Interviewer: What surface does this minibinder cover?

Designer: A patch on the peptidase C4 domain of the papaya ringspot virus genome polyprotein, where a glycine-rich loop adjoins strands bearing aromatic side chains.

Interviewer: The target sequence is: GKSLCQGMRNYNGIASVVCHLKNTSGKGKSLFGIGYNSFIITNRHLFKENNGELIVKSQHGKFIVKNTTTLQIAPVGKTDLLIIRMPKDFPPFHSRARFRAMKAGDKVCMIGVDYQENHIASKVSETSIISEGTGDFGCHWISTNDGDCGNPLVSVSDGFIVGLHSLSTSTGDQNFFAKIPAQFEEKVLRKIDDLTWSKHWSYNINELSWGALKVWE

The starting binder is: ERTVTMTYDELIALERRIYDLLKAGDYDEARRLKAPYDRVTYVNQNGETVTEPFEILLATQFAAWAFADDGEVDVDRFLAALQ

A model of the two together, with the target as the first chain:
């Protein structure tokens, strides 16, 4: 079903671009992403392995990329974010999502979508405060399950996506999200063709995420 | 509750010392270094003065460094060790 929040204008628009992603590589991994034109914004850790297929469920239906090594991907910042350039035969999204860096005092909810049996049901979580922390990850207190990675955290005040759920502690006491970098729309989305696109999984996630070590040098 | 003000760089350096002690298995010293701080006031990278619980600052920074270590670090165990 659909959920309406007082003061929110964009939850249904965001839910309409939330995709379920399954990478069949290795043991397989399923999580979510956000559609934007012919691209999907998701967790970098979706592609820890790339020897299989990518199965995308969205409002367009089911789409299969038969060989993940053919995908063009680009990392975003020093956090668990990645953009996938979808093949030319993938129908584009009509983007409704807006993105910004979090602000002090932001409160969020998490938006999820269930694609069972061609039935699409959106969910809006309880509201949580967030903590910006000192890294490229923030902390939130919305209850999550293992498959909720990639779902957007949406500011209740203006409906902007401020992060994507990334990982949780095993107790569920701590939930971490990958922060949307400052000027994401201006420097990443509007210049999306200028990103460092690669067809190789060989991007070392530690090298791309290890900004703190480089700062110490 | 005890609130300590420090610079962003001092905060990162303190967090790194605690992280490295945990990686080395020196949990007693990590807890000793953490113990003086309940909350930390600092100026973030946007120039805003913020105050956050030190436990949360450690957790978020540990998540970032553990992510960089390709999951070799168990953030659950590190956070539990600091209890």
């Amino acid at each position: 079903g659909k959920s309406l929040c007082q003061g929110m204008r964009n939850y249904n628009g965001i839910a309409s671009v939330v995709c379920h992603l399954k990478n069949t590589s290795g043991k397989g991994k399923s999580l979510f992403g956000i559609g934007y034109n012919s691209f999907i914004i998701t967790n970098r850790h979706l592609f820890k392995e790339n020897n299989g297929e990518l199965i995308v469920k969205s409002q367009h239906g089911k789409f299969i990329v038969k060989n993940t090594t053919t995908l063009q991907i680009a990392p975003v910042g020093k956090t668990d974010l990645l953009i996938i350039r979808m093949p030319k035969d993938f129908p584009p999204f009509h983007s409704r999502a807006r993105f910004r860096a979090m602000k002090a005092g932001d409160k969020v909810c998490m938006i999820g979508v269930d694609y069972q049996e061609n039935h699409i049901a959106s969910k809006v979580s309880e509201t949580s405060i967030i903590s910006e922390g000192t890294g490229d990850f923030g902390c939130h207190w919305i209850s999550t399950n293992d498959g909720d990675c990639g779902n957007p955290l949406v500011s209740v005040s203006d409906g902007f996506i401020v992060g994507l759920h990334s990982l949780s502690t095993s107790t569920g006491d701590q939930n971490f999200f990958a922060k949307i970098p400052a000027q994401f729309e201006e420097k990443v989305l509007r210049k999306i063709d200028d990103l460092t696109w690669s067809k190789h999984w060989s991007y070392n996630i530690n090298e791309l995420s290890w900004g703190a070590l480089k700062v110490w040098e | 509750e005890r609130t300590v003000t420090m610079t962003y760089d001092e905060l990162i350096a303190l967090e790194r010392r605690i992280y490295d002690l945990l990686k080395a298995g020196d949990y007693d010293e990590a807890r000793r270094l953490k113990a003086p701080y309940d909350r930390v006031t600092y100026v973030n990278q946007n120039g805003e003065t913020v105050t956050e619980p030190f436990e949360i600052l450690l957790a978020t920074q540990f998540a970032a460094w553990a992510f960089a270590d390709d999951g070799e670090v168990d953030v659950d165990r590190f956070l539990a060790a600091l209890q």

Designer: All structures and binding effects here are model predictions, so experiments might disagree.

Interviewer: What about the binder swaps Tyr8→Leu, Leu11→Thr, Ile12→Tyr and Asp76→Thr?

Designer: The first three, in helix 1, rest against target Thr134; Asp76 hydrogen-bonds to target Ser170. Predicted binding is essentially unchanged, so the start remains the incumbent, our best so far. The replacements preserve those contacts, which may explain the tolerance.

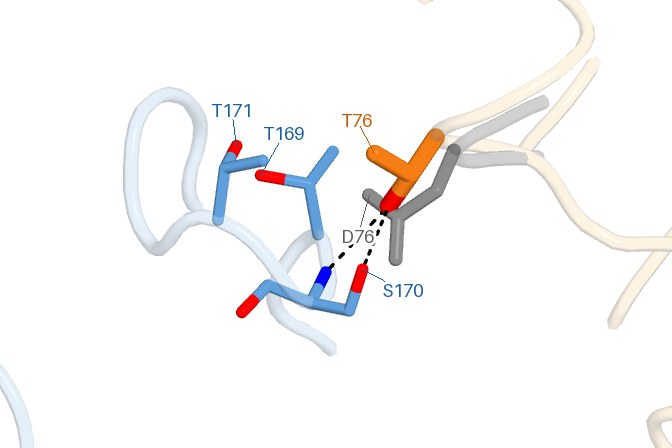
Asp76→Thr, old side chain gray and new orange, with target Thr169, Ser170 and Thr171 in blue. Only one of the repeated predictions is pictured each time, with dashes for its possible hydrogen bonds; the text follows the consensus of the predictions, so the two can differ.

Interviewer: And Ala59→Val, Thr60→Asn, Ala64→Arg and Asp76→Asn?

Designer: In helix 3, Ala59 and Thr60 meet target Phe176, and Ala64 meets target Phe137; Asp76 holds target Ser170. Predicted binding is greatly reduced. No reliable placement emerges, perhaps because larger side chains crowd a close-fitting helix face.

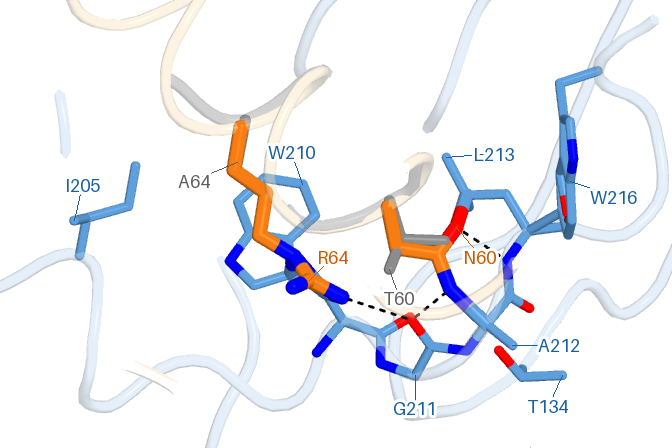
Thr60→Asn and Ala64→Arg, binders superposed, with target Thr134, Ile205 and Trp210.

Interviewer: How about Ile12→Val, Tyr42→Phe, Glu72→Lys and Val75→Leu?

Designer: Ile12 touches target Thr134, Tyr42 hydrogen-bonds to target Gly133's backbone, and the others lack stable partners. Predicted binding is improved, making this the incumbent. Phe42 gives up that bond, while Leu75 grazes target Leu167 and Phe176. Extra hydrophobic coverage may help, but no swap is isolated.

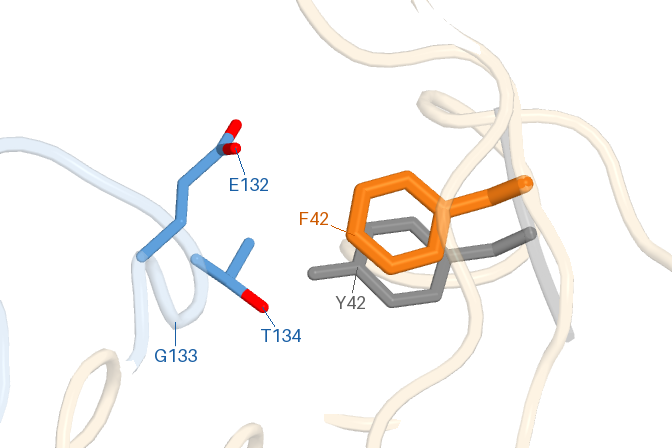
Tyr42→Phe with target Glu132, Gly133 and Thr134.

Interviewer: What of Val43→Thr, Glu48→Asp, Glu55→Ser and Phe62→Leu?

Designer: Only Glu48 has a steady target neighbor, the likewise negative Glu132. The variant is predicted to boost binding and is carried forward. The binder shifts, bringing its Phe42 against target Thr134; the shorter Asp48 may ease repulsion.

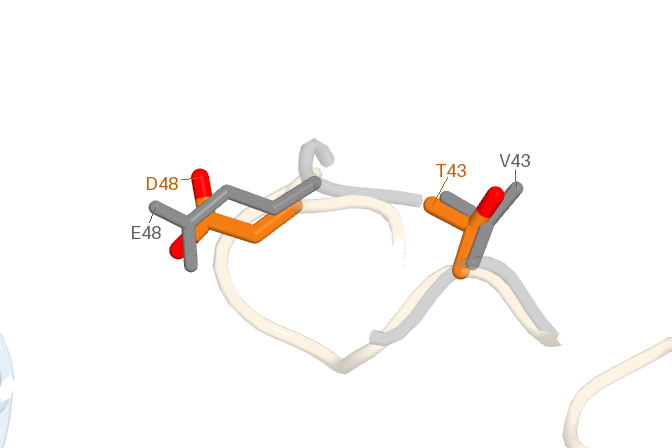
Glu48→Asp and Val43→Thr, binders superposed.

Interviewer: Take Val12→Met, Glu15→Tyr, Gln45→Asn and Trp65→Phe.

Designer: Val12 brushes target Thr134, which Glu15 hydrogen-bonds; Gln45 skims target Asp136, and Trp65 lies against target Ala212. Predicted binding is probably reduced. Met12 and Tyr15 both engage Thr134, but Phe65 loses its contact and two backbone bonds involving Thr134 disappear, a possible cost.

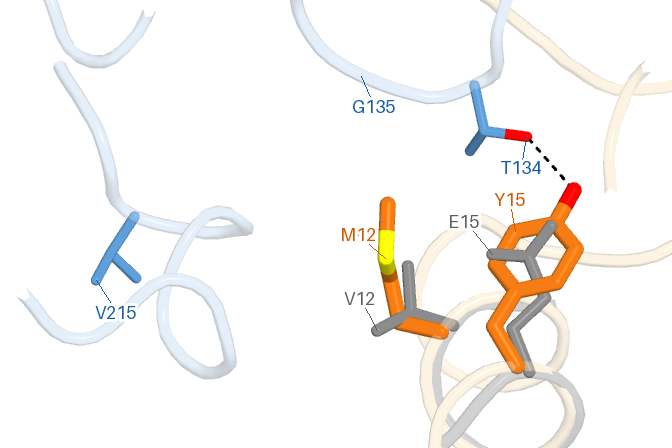
Glu15→Tyr and Val12→Met with target Thr134, Gly135 and Val215.

Interviewer: And Val4→Thr with Val73→Asp?

Designer: Neither valine, in strand 1 or helix 4, consistently reaches the target. Predicted binding is improved, giving a new incumbent. The polar replacements have no stable partners either, so contacts don't explain the gain.

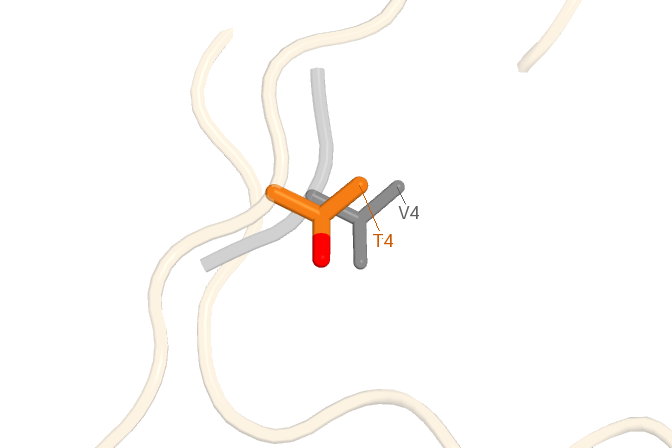
The binder swap Val4→Thr.

Interviewer: What about Leu11→Tyr, Val12→His, Phe67→His and Lys72→Val?

Designer: Leu11 and, lightly, Val12 touch target Thr134. Phe67, in helix 3, sits against target Asp80 and Phe137, and Lys72 now meets target Leu167. These swaps are predicted to diminish binding sharply. Docking becomes uncertain, possibly because polar histidine replaces phenylalanine's packing poorly.

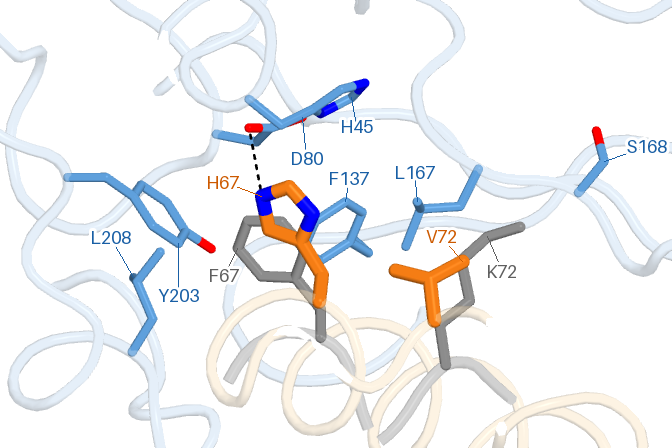
Phe67→His and Lys72→Val with target Asp80, Phe137 and Leu167.

Interviewer: Suppose two positions revert, Val12→Ile and Leu75→Val?

Designer: Val12 grazes target Thr134, and Leu75 target Leu167 and Phe176. Predicted binding is about unchanged, and the incumbent stays. Ile12 packs more fully, but binder Ala59 leaves Phe176; the effects may cancel.

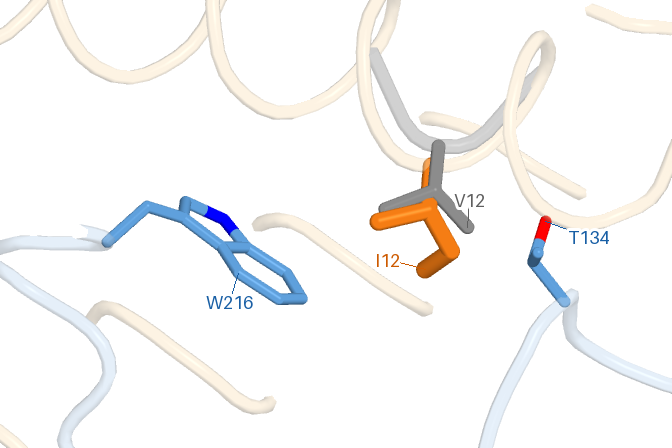
Val12→Ile with target Thr134 and Trp216.

Interviewer: And Lys23→Val with Ala68→Gly?

Designer: Lys23 has no regular partner; Ala68 skims target Ser209 and Trp210. Predicted binding is reduced. Gly68 makes only glancing contacts, and binder Asp76 leaves target Thr169. Both replacements favor helices less, which may loosen the fold.

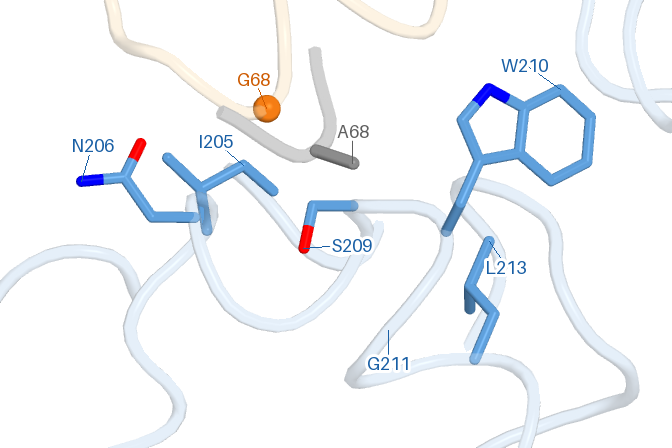
Ala68→Gly with target Ile205, Asn206, Ser209 and Trp210.

Interviewer: How do Gln45→Gly, Leu57→Lys, Thr60→Ser and Asp73→Gly fare?

Designer: Leu57 and Thr60 cover target Gly133, with Thr60 also reaching target Gly138 and Phe176; the others lack steady contacts. They are predicted to diminish binding. Lys57 adds a bond to Gly133's backbone, but Ser60 loses both target glycines, suggesting threonine's methyl fills useful space.

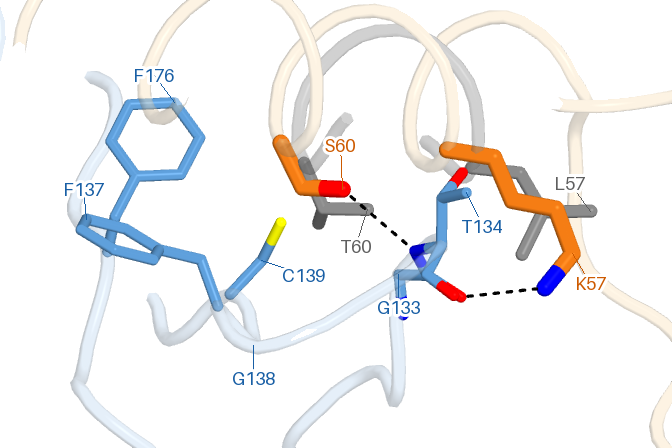
Thr60→Ser and Leu57→Lys with target Gly133, Gly138 and Phe176.

Interviewer: What of Asp73→Val and Leu75→Arg?

Designer: Asp73 has no lasting contact, while Leu75 brushes target Leu167 and Phe176. Predicted binding is reduced. The binder moves, Val73 grazes target Asn204, and Arg75 finds no partner. A charge plausibly suits that hydrophobic patch poorly.

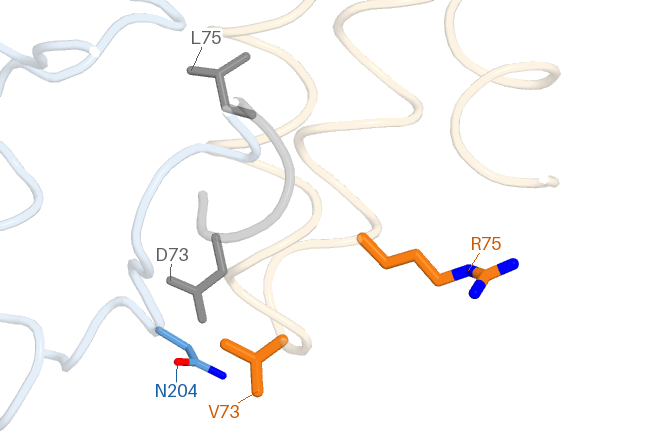
Leu75→Arg and Asp73→Val, binders superposed, with target Asn204.

Interviewer: And Glu52→Phe with Phe67→Ala?

Designer: Glu52, in strand 3, hydrogen-bonds to the backbone of target Glu132 and Gly133; Phe67 covers target Asp80 and Phe137. Predicted binding is heavily reduced, with no dependable arrangement. Phenylalanine's side chain cannot make those bonds and alanine cannot fill a ring's space, so either could be responsible.

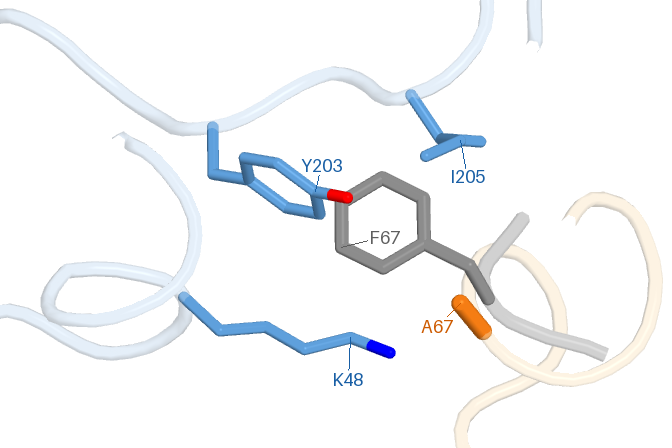
Phe67→Ala, binders superposed, with target Lys48, Tyr203 and Ile205.

Interviewer: Consider Val12→Ile, Ser55→Glu, Lys72→Glu and Leu75→Val.

Designer: Val12 and Leu75 make their light contacts, Ser55 has none that persists, and Lys72 leans on target Leu167. This variant is predicted to diminish binding. The binder shifts, Glu72 loses Leu167, and binder Ile56 leaves target Trp141. Since the swaps at 12 and 75 were neutral together, one or both glutamates are the likely cause.

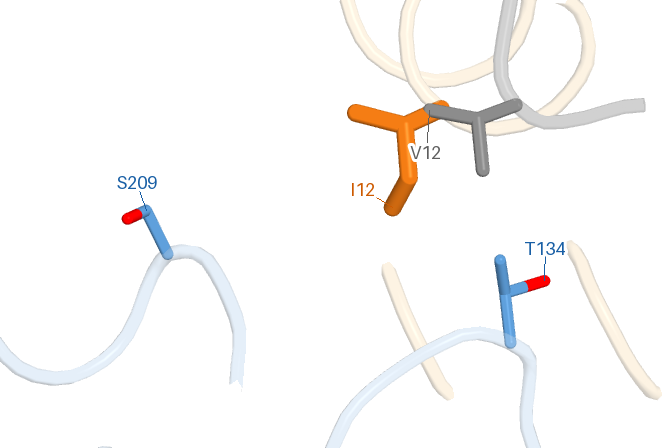
Val12→Ile with target Thr134 and Ser209.

Interviewer: What about Leu57→Thr, Phe67→Lys, Lys72→Tyr and Asp76→Asn?

Designer: The originals contact target Gly133, Phe137, Leu167 and Ser170, respectively. Predicted binding is greatly reduced. The placement is unreliable, perhaps because several anchors change at once.

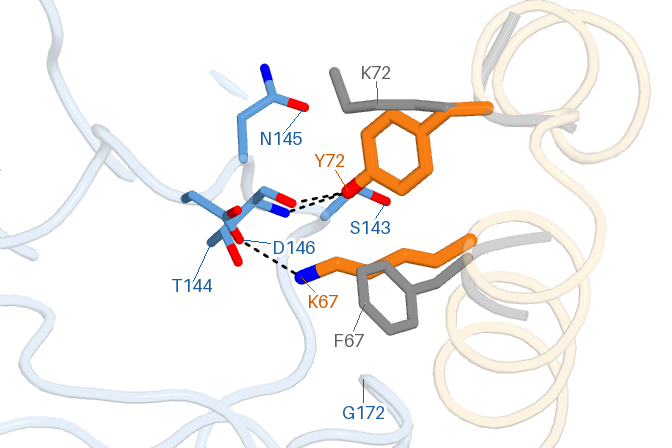
Phe67→Lys and Lys72→Tyr, binders superposed, with target Ser143, Thr144, Asn145 and Asp146.

Interviewer: And Leu11→Phe, Phe42→Tyr, Glu52→Met and Phe67→Ala?

Designer: Leu11 and Phe42 press on target Thr134, Glu52 bonds to that loop's backbone, and Phe67 meets target Phe137. The set is predicted to diminish binding severely. No trustworthy complex emerges, again casting suspicion on binder positions 52 and 67 without separating them.

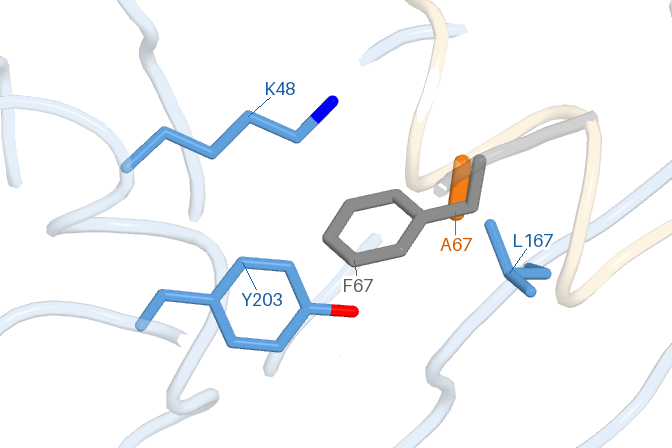
Phe67→Ala, binders superposed, with target Lys48, Leu167 and Tyr203.

Interviewer: How about Val50→Arg, Glu52→Leu, Thr60→Ser and Phe67→Trp?

Designer: Val50 grazes target Glu132, Glu52 and Thr60 bond to the loop's backbone, and Phe67 covers target Asp80 and Phe137. Predicted binding is reduced. In a shifted pose, Arg50 forms a salt bridge with Glu132 and Trp67 hydrogen-bonds to target His45. These gains apparently cannot offset Glu52's lost bonds and Ser60's thinner packing.

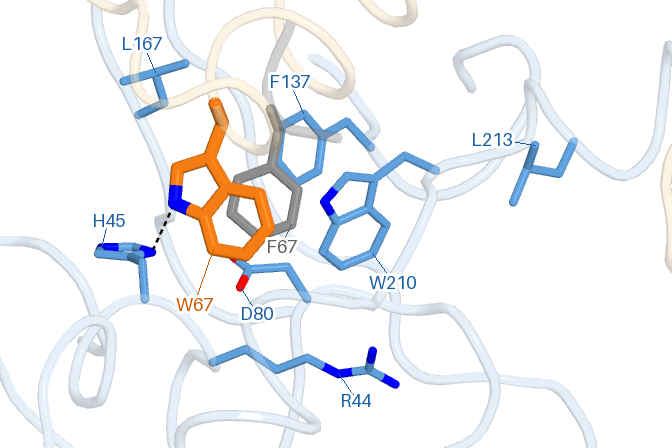
Phe67→Trp with target Arg44, His45, Asp80 and Trp210.

Interviewer: Which design is best overall?

Designer: The one carrying Val4→Thr, Ile12→Val, Tyr42→Phe, Val43→Thr, Glu48→Asp, Glu55→Ser, Phe62→Leu, Glu72→Lys, Val73→Asp and Val75→Leu. Its predicted binding is greatly improved over the start, and its interface is confidently modelled.

Its sequence is: ERTTTMTYDELVALERRIYDLLKAGDYDEARRLKAPYDRVTFTNQNGDTVTEPFSILLATQLAAWAFADDGKDDLDRFLAALQ

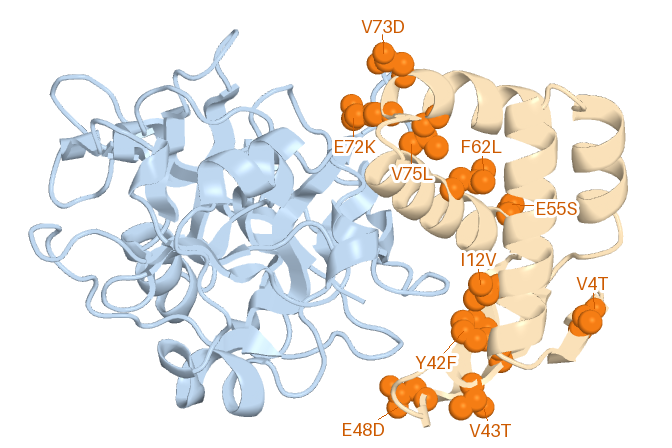
The final complex, target pale blue and binder pale orange, with changed side chains as orange spheres.

Interviewer: So what does this target want from a binder?

Designer: The predictions favor surrounding target Thr134 with packing side chains, here binder Tyr8, Leu11 and Phe42, plus a hydrogen bond from Glu15. Binder Glu52 and Thr60 supply polar groups for that loop's backbone. Helix 3 presents small alanines at 59, 63 and 64 to the target's aromatic rings, with a phenylalanine at 67 beside target Phe137. Helix 4 offers Lys72 and a hydrophobic residue at 75 near target Leu167, and aspartate or threonine at 76 for target Ser170.

They disfavor hydrophobic replacements for binder Glu52, small or polar replacements for Phe67, serine at 60, bulk on the alanine face and glycine in the helices, though all these lessons come from combined swaps. The predicted gains come from changes at the interface's edge or outside it, with the central anchors left in place.